Designing a nanobody against ICEBs1 excisionase

Target, ICEBs1 excisionase from Eubacteriales: MRTAKETFYFVEDVMKMLGLSRSKAYSIIKQFNSEMEEQGYFTVPGRVNRRYFDSRMNFEPEPKPGRKRARTA

Starting nanobody, numbered sequentially along its chain: QVQLQESGGGLVQAGGSLRLSCAASGTVDIPLSAGWYRQAPGKQREWVAGITPKGYIRYADFVKGRFTISRDNAKNTVFLQMNSLKPEDTAVYYCNRRILGPTPVESPWGKGTQVTVSS

Every structure here is a computer model, and every effect on binding is judged from the modelled interface rather than measured.

Round 1. The starting design is the first template, and it has no reliable pose, so no contacts can be assigned to K54 in its CDR2. What does K54G do? Prediction: binding is much stronger, and the mutant becomes the template. The binder's G54 makes a backbone-to-backbone hydrogen bond with target M17. Glycine has no side chain and unusual backbone freedom, which probably lets the loop lie close enough for the two main chains to pair.

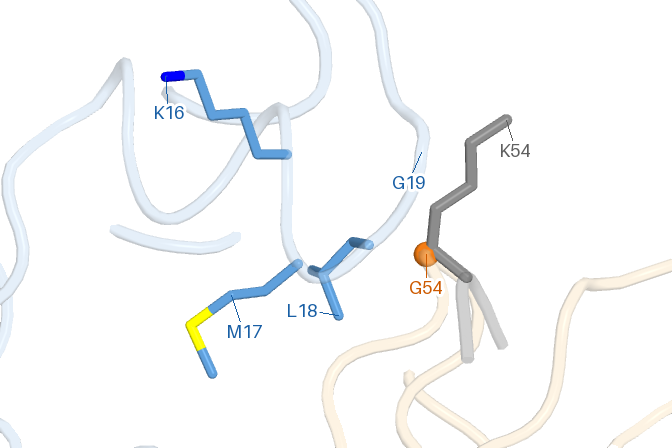
K54G beside target K16, M17, L18 and G19, with the old side chain in gray, the new one in orange and target residues in blue. Only one of the repeated predictions is pictured each time, with dashes for its possible hydrogen bonds; some don't hold up in repeat predictions, and the text doesn't count them.

Round 2. The binder's P53 rests on target L18, while R98 in CDR3 lies against target M57 and N58 and hydrogen-bonds to the backbone of S55 and M57. How does P53S+R98K compare? Prediction: it comes out ahead, and both mutations are kept. S53 still touches L18 and adds a hydrogen bond to its backbone, which proline cannot donate. K98 lies against target R56 and M57 and bonds to N58 through its own backbone. In CDR1, L32 gains contact with target L18 and M57, and S33 with N58, although the binder's T52 and N96 lose contacts. The new bonds may help, but neither mutation can be credited separately.

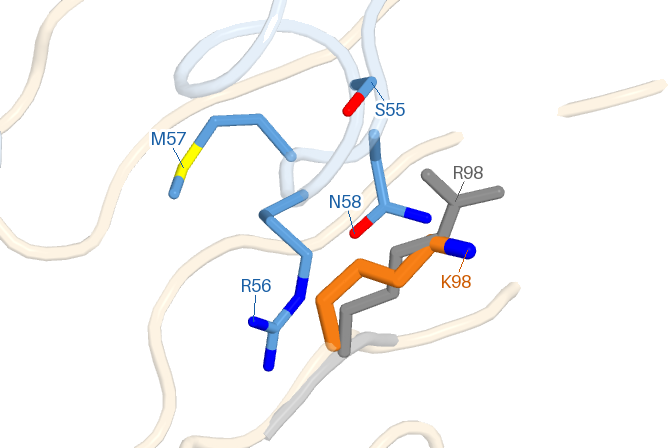
R98K with target S55, R56, M57 and N58.

Round 3. In CDR3, I99 only grazes target R56, and P104 has no lasting contact. What follows from I99Y+P104G? Prediction: computed binding goes up, and the pair joins the template. Y99 and G104 touch the target no more than their predecessors, so their own contacts do not explain the gain. Elsewhere, the binder's W47 reaches target P61, Y56 reaches target K16, and N96 recovers a hydrogen bond to target N58. A change in the loop's shape or flexibility may settle the whole binder differently.

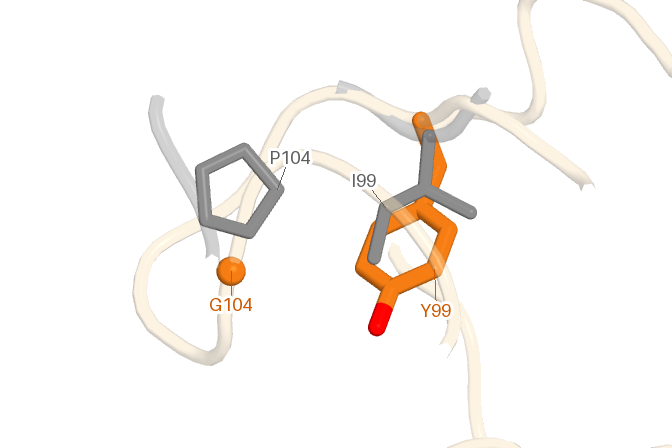
P104G and I99Y, with no target residue near enough to draw.

Round 4. The binder's Y56 lies against target K16 and M17. Where does Y56I rank? Prediction: about level with the template, which stays as it is. I56 keeps the M17 contact and loses K16, suggesting that a nonpolar side chain against the methionine is enough here.

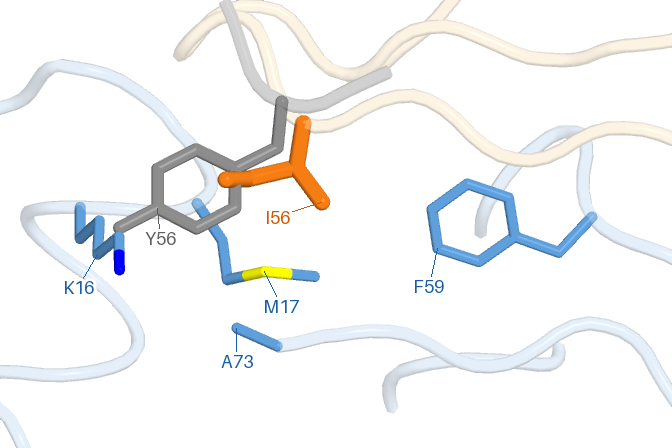
Y56I with target K16, M17, F59 and A73.

Round 5. The binder's S33 sits against target M57 and N58, hydrogen-bonding to both the backbone and the side chain of N58. What happens with S33L? Prediction: the mutant falls far behind and is dropped. No reliable pose remains. Leucine has no hydroxyl to offer and is probably too large for a spot so close to the target's main chain.

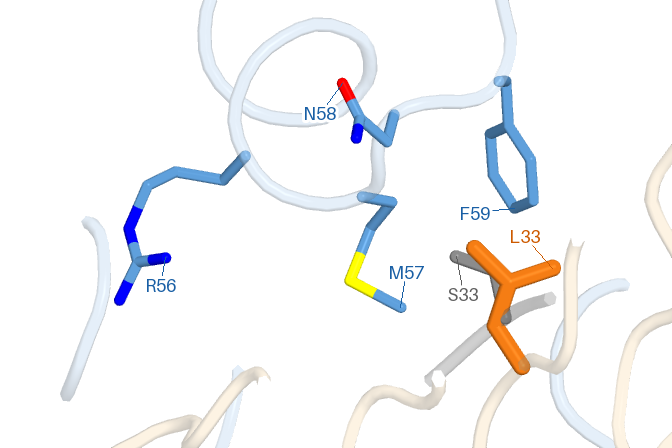
S33L with target R56, M57, N58 and F59.

Round 6. The binder's L32 touches target L18 and M57, and G54 pairs with the backbone of target M17. How does L32F+G54A fare? Prediction: binding is much weaker, so the template is unchanged. F32 finds no stable contact, and A54 touches L18 but loses the backbone bond. The binder's S33 and S53 also lose their bonds to the target backbone, and new contacts from Y56 and K98 do not compensate. Added bulk at either position could be displacing the loops.

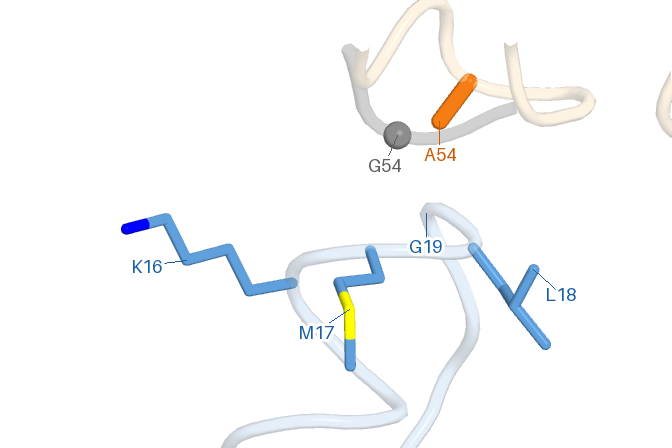
G54A with target K16, M17, L18 and G19.

Round 7. The binder's R58 forms a salt bridge with target D54 and lies against F59, while its G54 bonds to target M17. What does G54W+R58W bring? Prediction: it ranks far lower and is discarded. The complex has no dependable pose. One large ring replaces a glycine close to the target and another removes a charge pair, so either could be responsible.

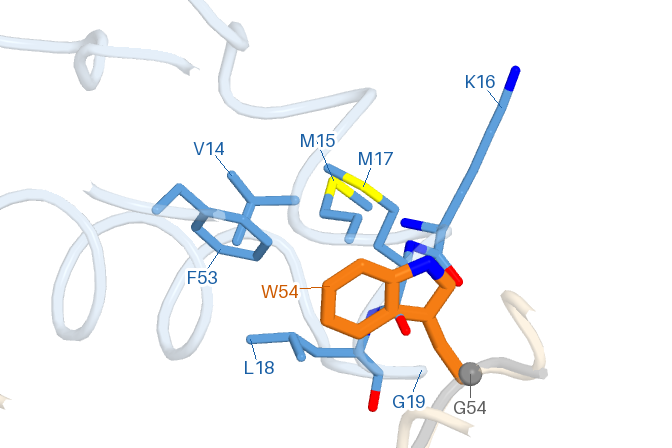
G54W, laid onto the template's pose, with target residues V14 through G19 and F53.

Round 8. The binder's T52 hydrogen-bonds to the backbone of target M17 and touches M57 and F59, and S53 bonds to the backbone of target L18. Which way does T52M+S53L move things? Prediction: computed binding drops sharply, and neither mutation is kept. M52 spreads over target M17, L18, F53, M57 and F59, and L53 touches L18. Both hydrogen bonds are gone, however, as is the contact between binder W47 and target P61. Wider hydrophobic contact apparently cannot replace hydroxyls that meet the target backbone.

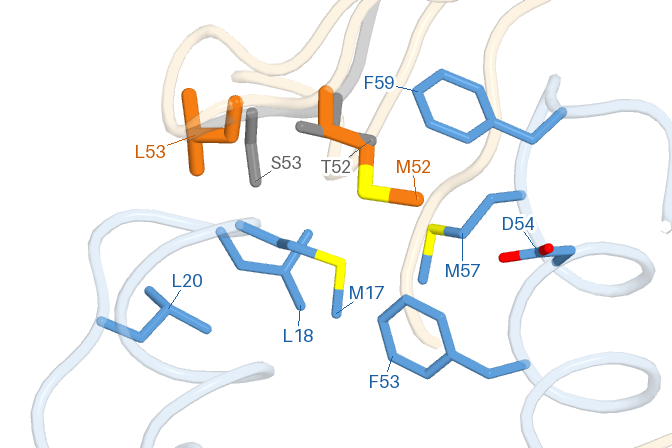
T52M and S53L with target M17, L18, L20, F53, D54, M57 and F59.

Round 9. The template's G54 pairs backbone to backbone with target M17. What does G54W do alone? Prediction: the modelled interaction gets much weaker, and glycine stays. W54 lies on target L18 and G19 but loses the M17 bond, probably because the ring holds the main chains apart. This mutation by itself is thus enough for a loss in the same broad range as round 7.

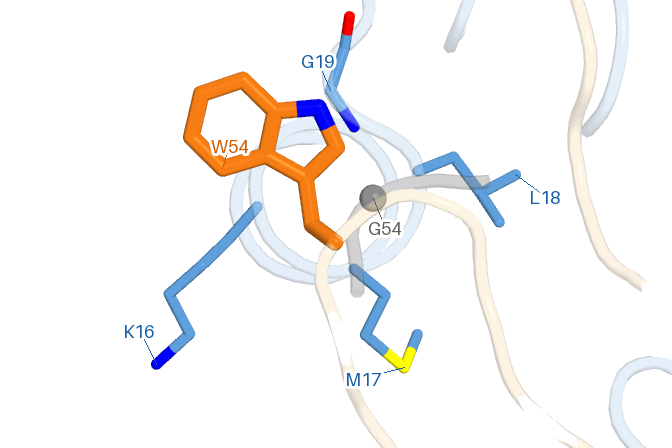
G54W with target K16, M17, L18 and G19.

Round 10. The binder's Y99 just brushes target R56. What comes of Y99W? Prediction: binding is essentially unchanged, and the template keeps tyrosine. W99 makes no lasting contact, which fits a peripheral position where one aromatic ring serves about as well as another.

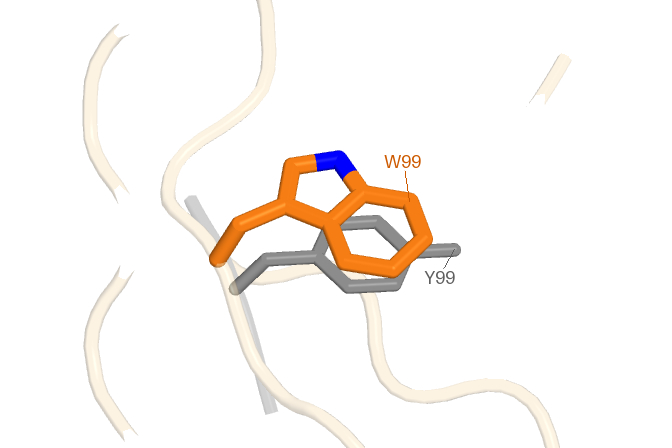
Y99W, with no target residue within drawing range.

Round 11. The binder's A34 bonds through its backbone to target N58, and T52 bonds to target M17 while touching M57 and F59. How does A34I+T52F rank? Prediction: far below the template, so it is set aside. I34 hardly reaches N58, and the binder's S33 and N96 lose hydrogen bonds to that residue, despite some new contacts nearby. F52 covers the same hydrophobic patch as M52 did and likewise lacks the M17 bond. Larger side chains seem to disturb the polar contacts, though the two mutations cannot be separated.

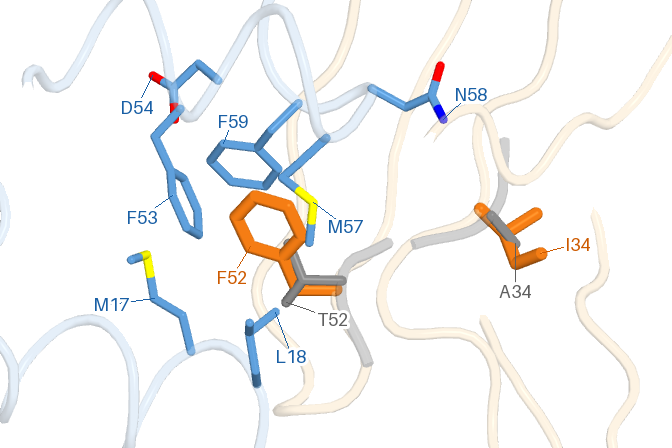
T52F and A34I with target M17, L18, F53, D54, M57, N58 and F59.

Round 12. The binder's G55 grazes target M17, and Y56 rests on target K16 and M17. What is the effect of G55D+Y56D? Prediction: the pair comes out behind and is not carried forward. D55 has no stable contact, and D56 touches target F59 instead of K16 and M17. Neither forms a salt bridge with the lysine, and carboxylates are probably poor neighbours for the methionine and phenylalanine.

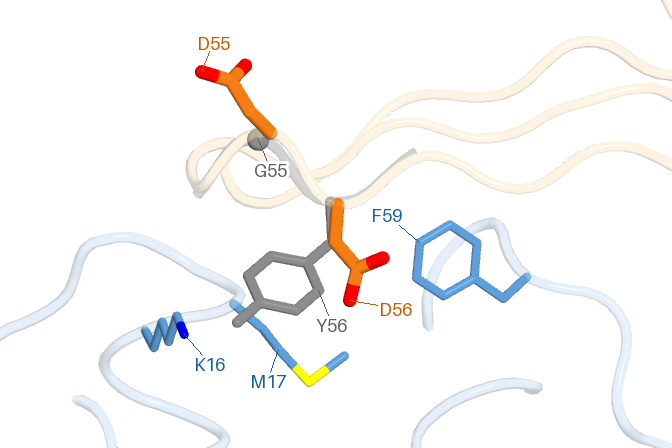
Y56D and G55D with target K16, M17 and F59.

Round 13. The binder's R58 pairs with target D54 and lies along F59. Where does R58L land? Prediction: binding is far weaker, and arginine stays. The model finds no convincing pose. Leucine could in principle pack against a phenylalanine, but it offers the aspartate nothing, which points to the salt bridge as an anchor.

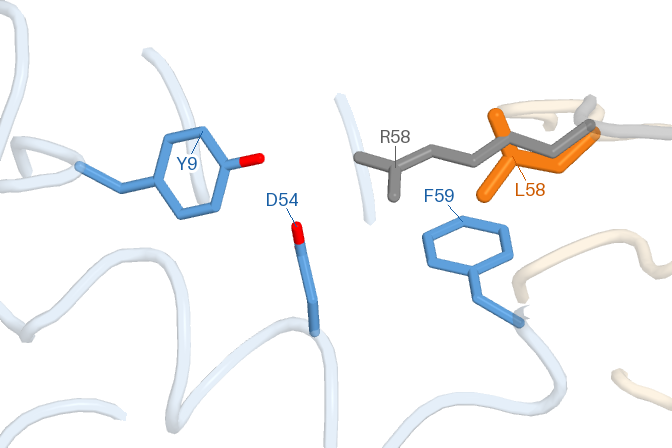
R58L, laid onto the template's pose, with target Y9, D54 and F59.

Round 14. The binder's S33 touches target M57 and hydrogen-bonds to N58. How does S33M do? Prediction: computed binding goes down steeply, and the mutation is rejected. M33 touches target M57 and F59, but serine's bonds to N58 disappear, along with the one from neighbouring A34. The binder's K98 also ends up near the like charge of target R56. Together with round 5, this suggests that the site needs a small polar side chain.

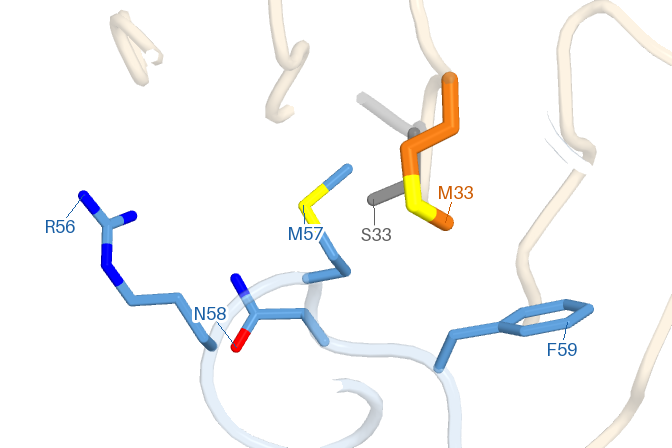
S33M with target R56, M57, N58 and F59.

Round 15. The template's R58 meets target D54 with its charge and also contacts F59. What about R58I? Prediction: it ranks much lower, leaving the template intact. As with leucine, no trustworthy pose emerges, so the likely problem is the missing charge and reach rather than where the side chain branches.

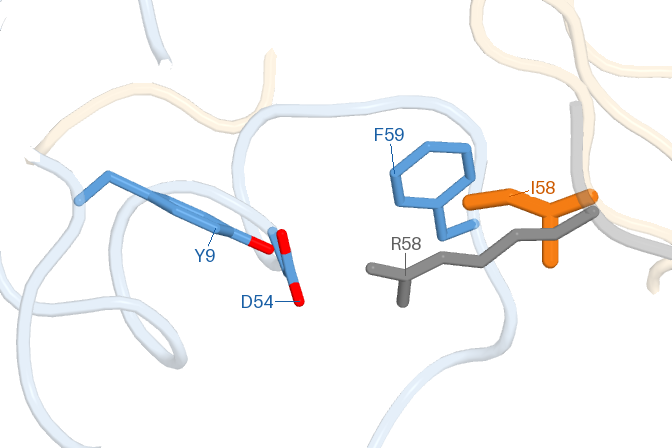
R58I, laid onto the template's pose, with target Y9, D54 and F59.

Round 16. The binder's G54 bonds to the backbone of target M17, and L100 in CDR3 rests on target I28 and Q31. What does G54S+L100F give? Prediction: the modelled interaction gets weaker, and both mutations are dropped. S54 touches target L18 and bonds to the backbone of K16 and M17, replacing glycine's main-chain pairing. F100 keeps leucine's partners, while binder I30 gains target K24 and W47 loses target P61. Even a small side chain at 54 may shift the loop, but F100 could share the cost.

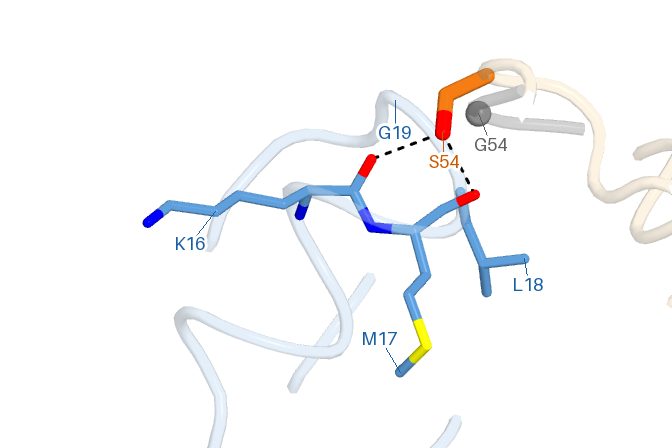
G54S with target K16, M17, L18 and G19.

Round 17. The binder's I30 rests on target I28, and R97 scarcely touches target N58. How does I30V+R97E compare? Prediction: it ranks lower and is not kept. V30 loses I28 and only skims target L20 and K24, while E97 remains marginal. The binder's L32 picks up target L20 and I28, but S33 and S53 lose their bonds to the target backbone. The shorter side chain or the charge reversal may shift how the loops sit.

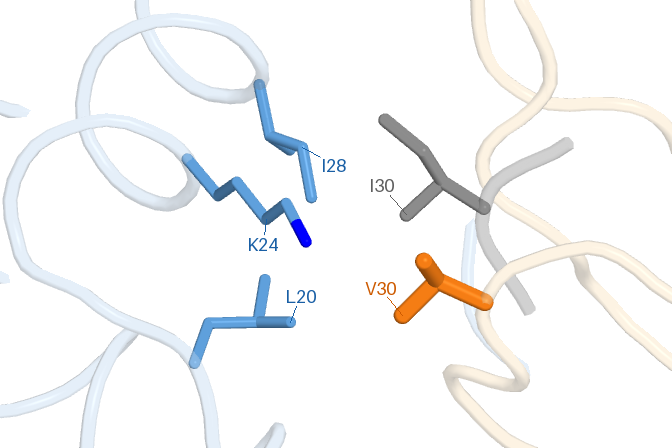
I30V with target L20, K24 and I28.

Round 18. The binder's R58 has its salt bridge to target D54 and its contact with F59. What changes with R58N? Prediction: binding is weaker, so arginine remains. The new asparagine still touches F59 but makes no salt bridge. The loss is smaller than with leucine or isoleucine, perhaps because a polar group is better tolerated near the aspartate.

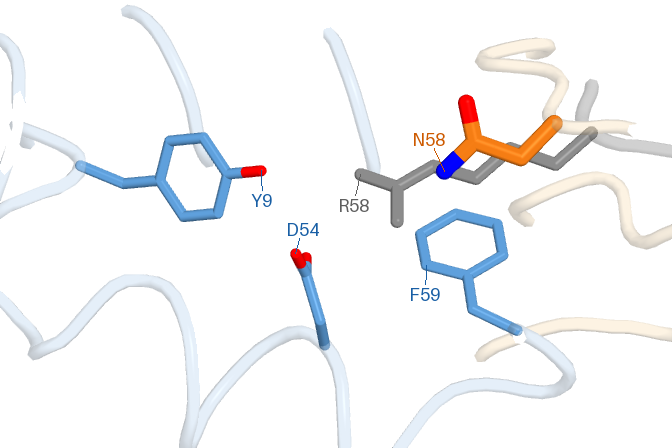
R58N with target Y9, D54 and F59.

Round 19. The binder's Y56 lies on target K16 and M17, and R97 lightly touches target N58. How does Y56T+R97F fare? Prediction: computed binding goes down, and the template stands. T56 contacts target F59 instead of M17, as aspartate did, and F97 has no stable partner. The binder's S33 and S53 lose the same bonds as in round 17. Both rounds replace R97, hinting that it supports the loops indirectly, but neither tests it alone.

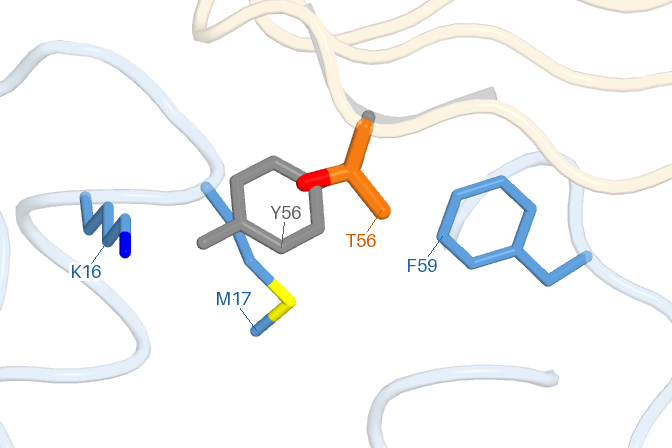
Y56T with target K16, M17 and F59.

The best design is the template from round 3, carrying P53S+K54G+R98K+I99Y+P104G. It ranks far above the start and has a confidently predicted interface.

Final design: QVQLQESGGGLVQAGGSLRLSCAASGTVDIPLSAGWYRQAPGKQREWVAGITSGGYIRYADFVKGRFTISRDNAKNTVFLQMNSLKPEDTAVYYCNRKYLGPTGVESPWGKGTQVTVSS

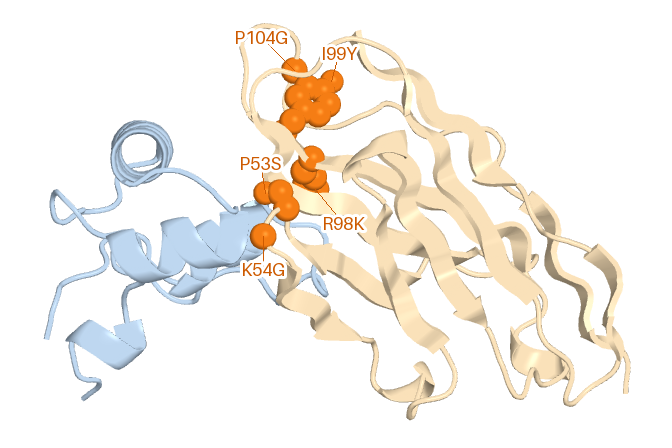
The final complex, with the target in pale blue, the binder in pale orange and the side chains that differ from the start as orange spheres.

What does this target want from a binder? The predictions favor small residues that come close enough to hydrogen-bond with its backbone. In CDR2, that means hydroxyls at T52 and S53 and glycine at 54, facing target M17 and L18. In CDR1, it means S33 and A34 against target N58, which also takes hydrogen bonds from binder Y37, W47 and N96. A long, positive side chain, R58, is favored opposite target D54 and F59.

Nonpolar packing surrounds these bonds. The binder's L32 meets target L18 and M57, I30 and L100 meet target I28, W47 covers target N58 through P61, and K98 lies along target M57 and N58. Binder position 56 accepts tyrosine or isoleucine against target M17, and position 99 either tyrosine or tryptophan.

The predictions argue most clearly against bulky side chains at binder positions 33 and 54 and against losing the charge at 58. Paired mutations also caution against enlarging 32, 34, 52 or 53, putting acids at 55 and 56, or replacing R97. In these models, extra hydrophobic contact does not make up for lost hydrogen bonds to the target's backbone.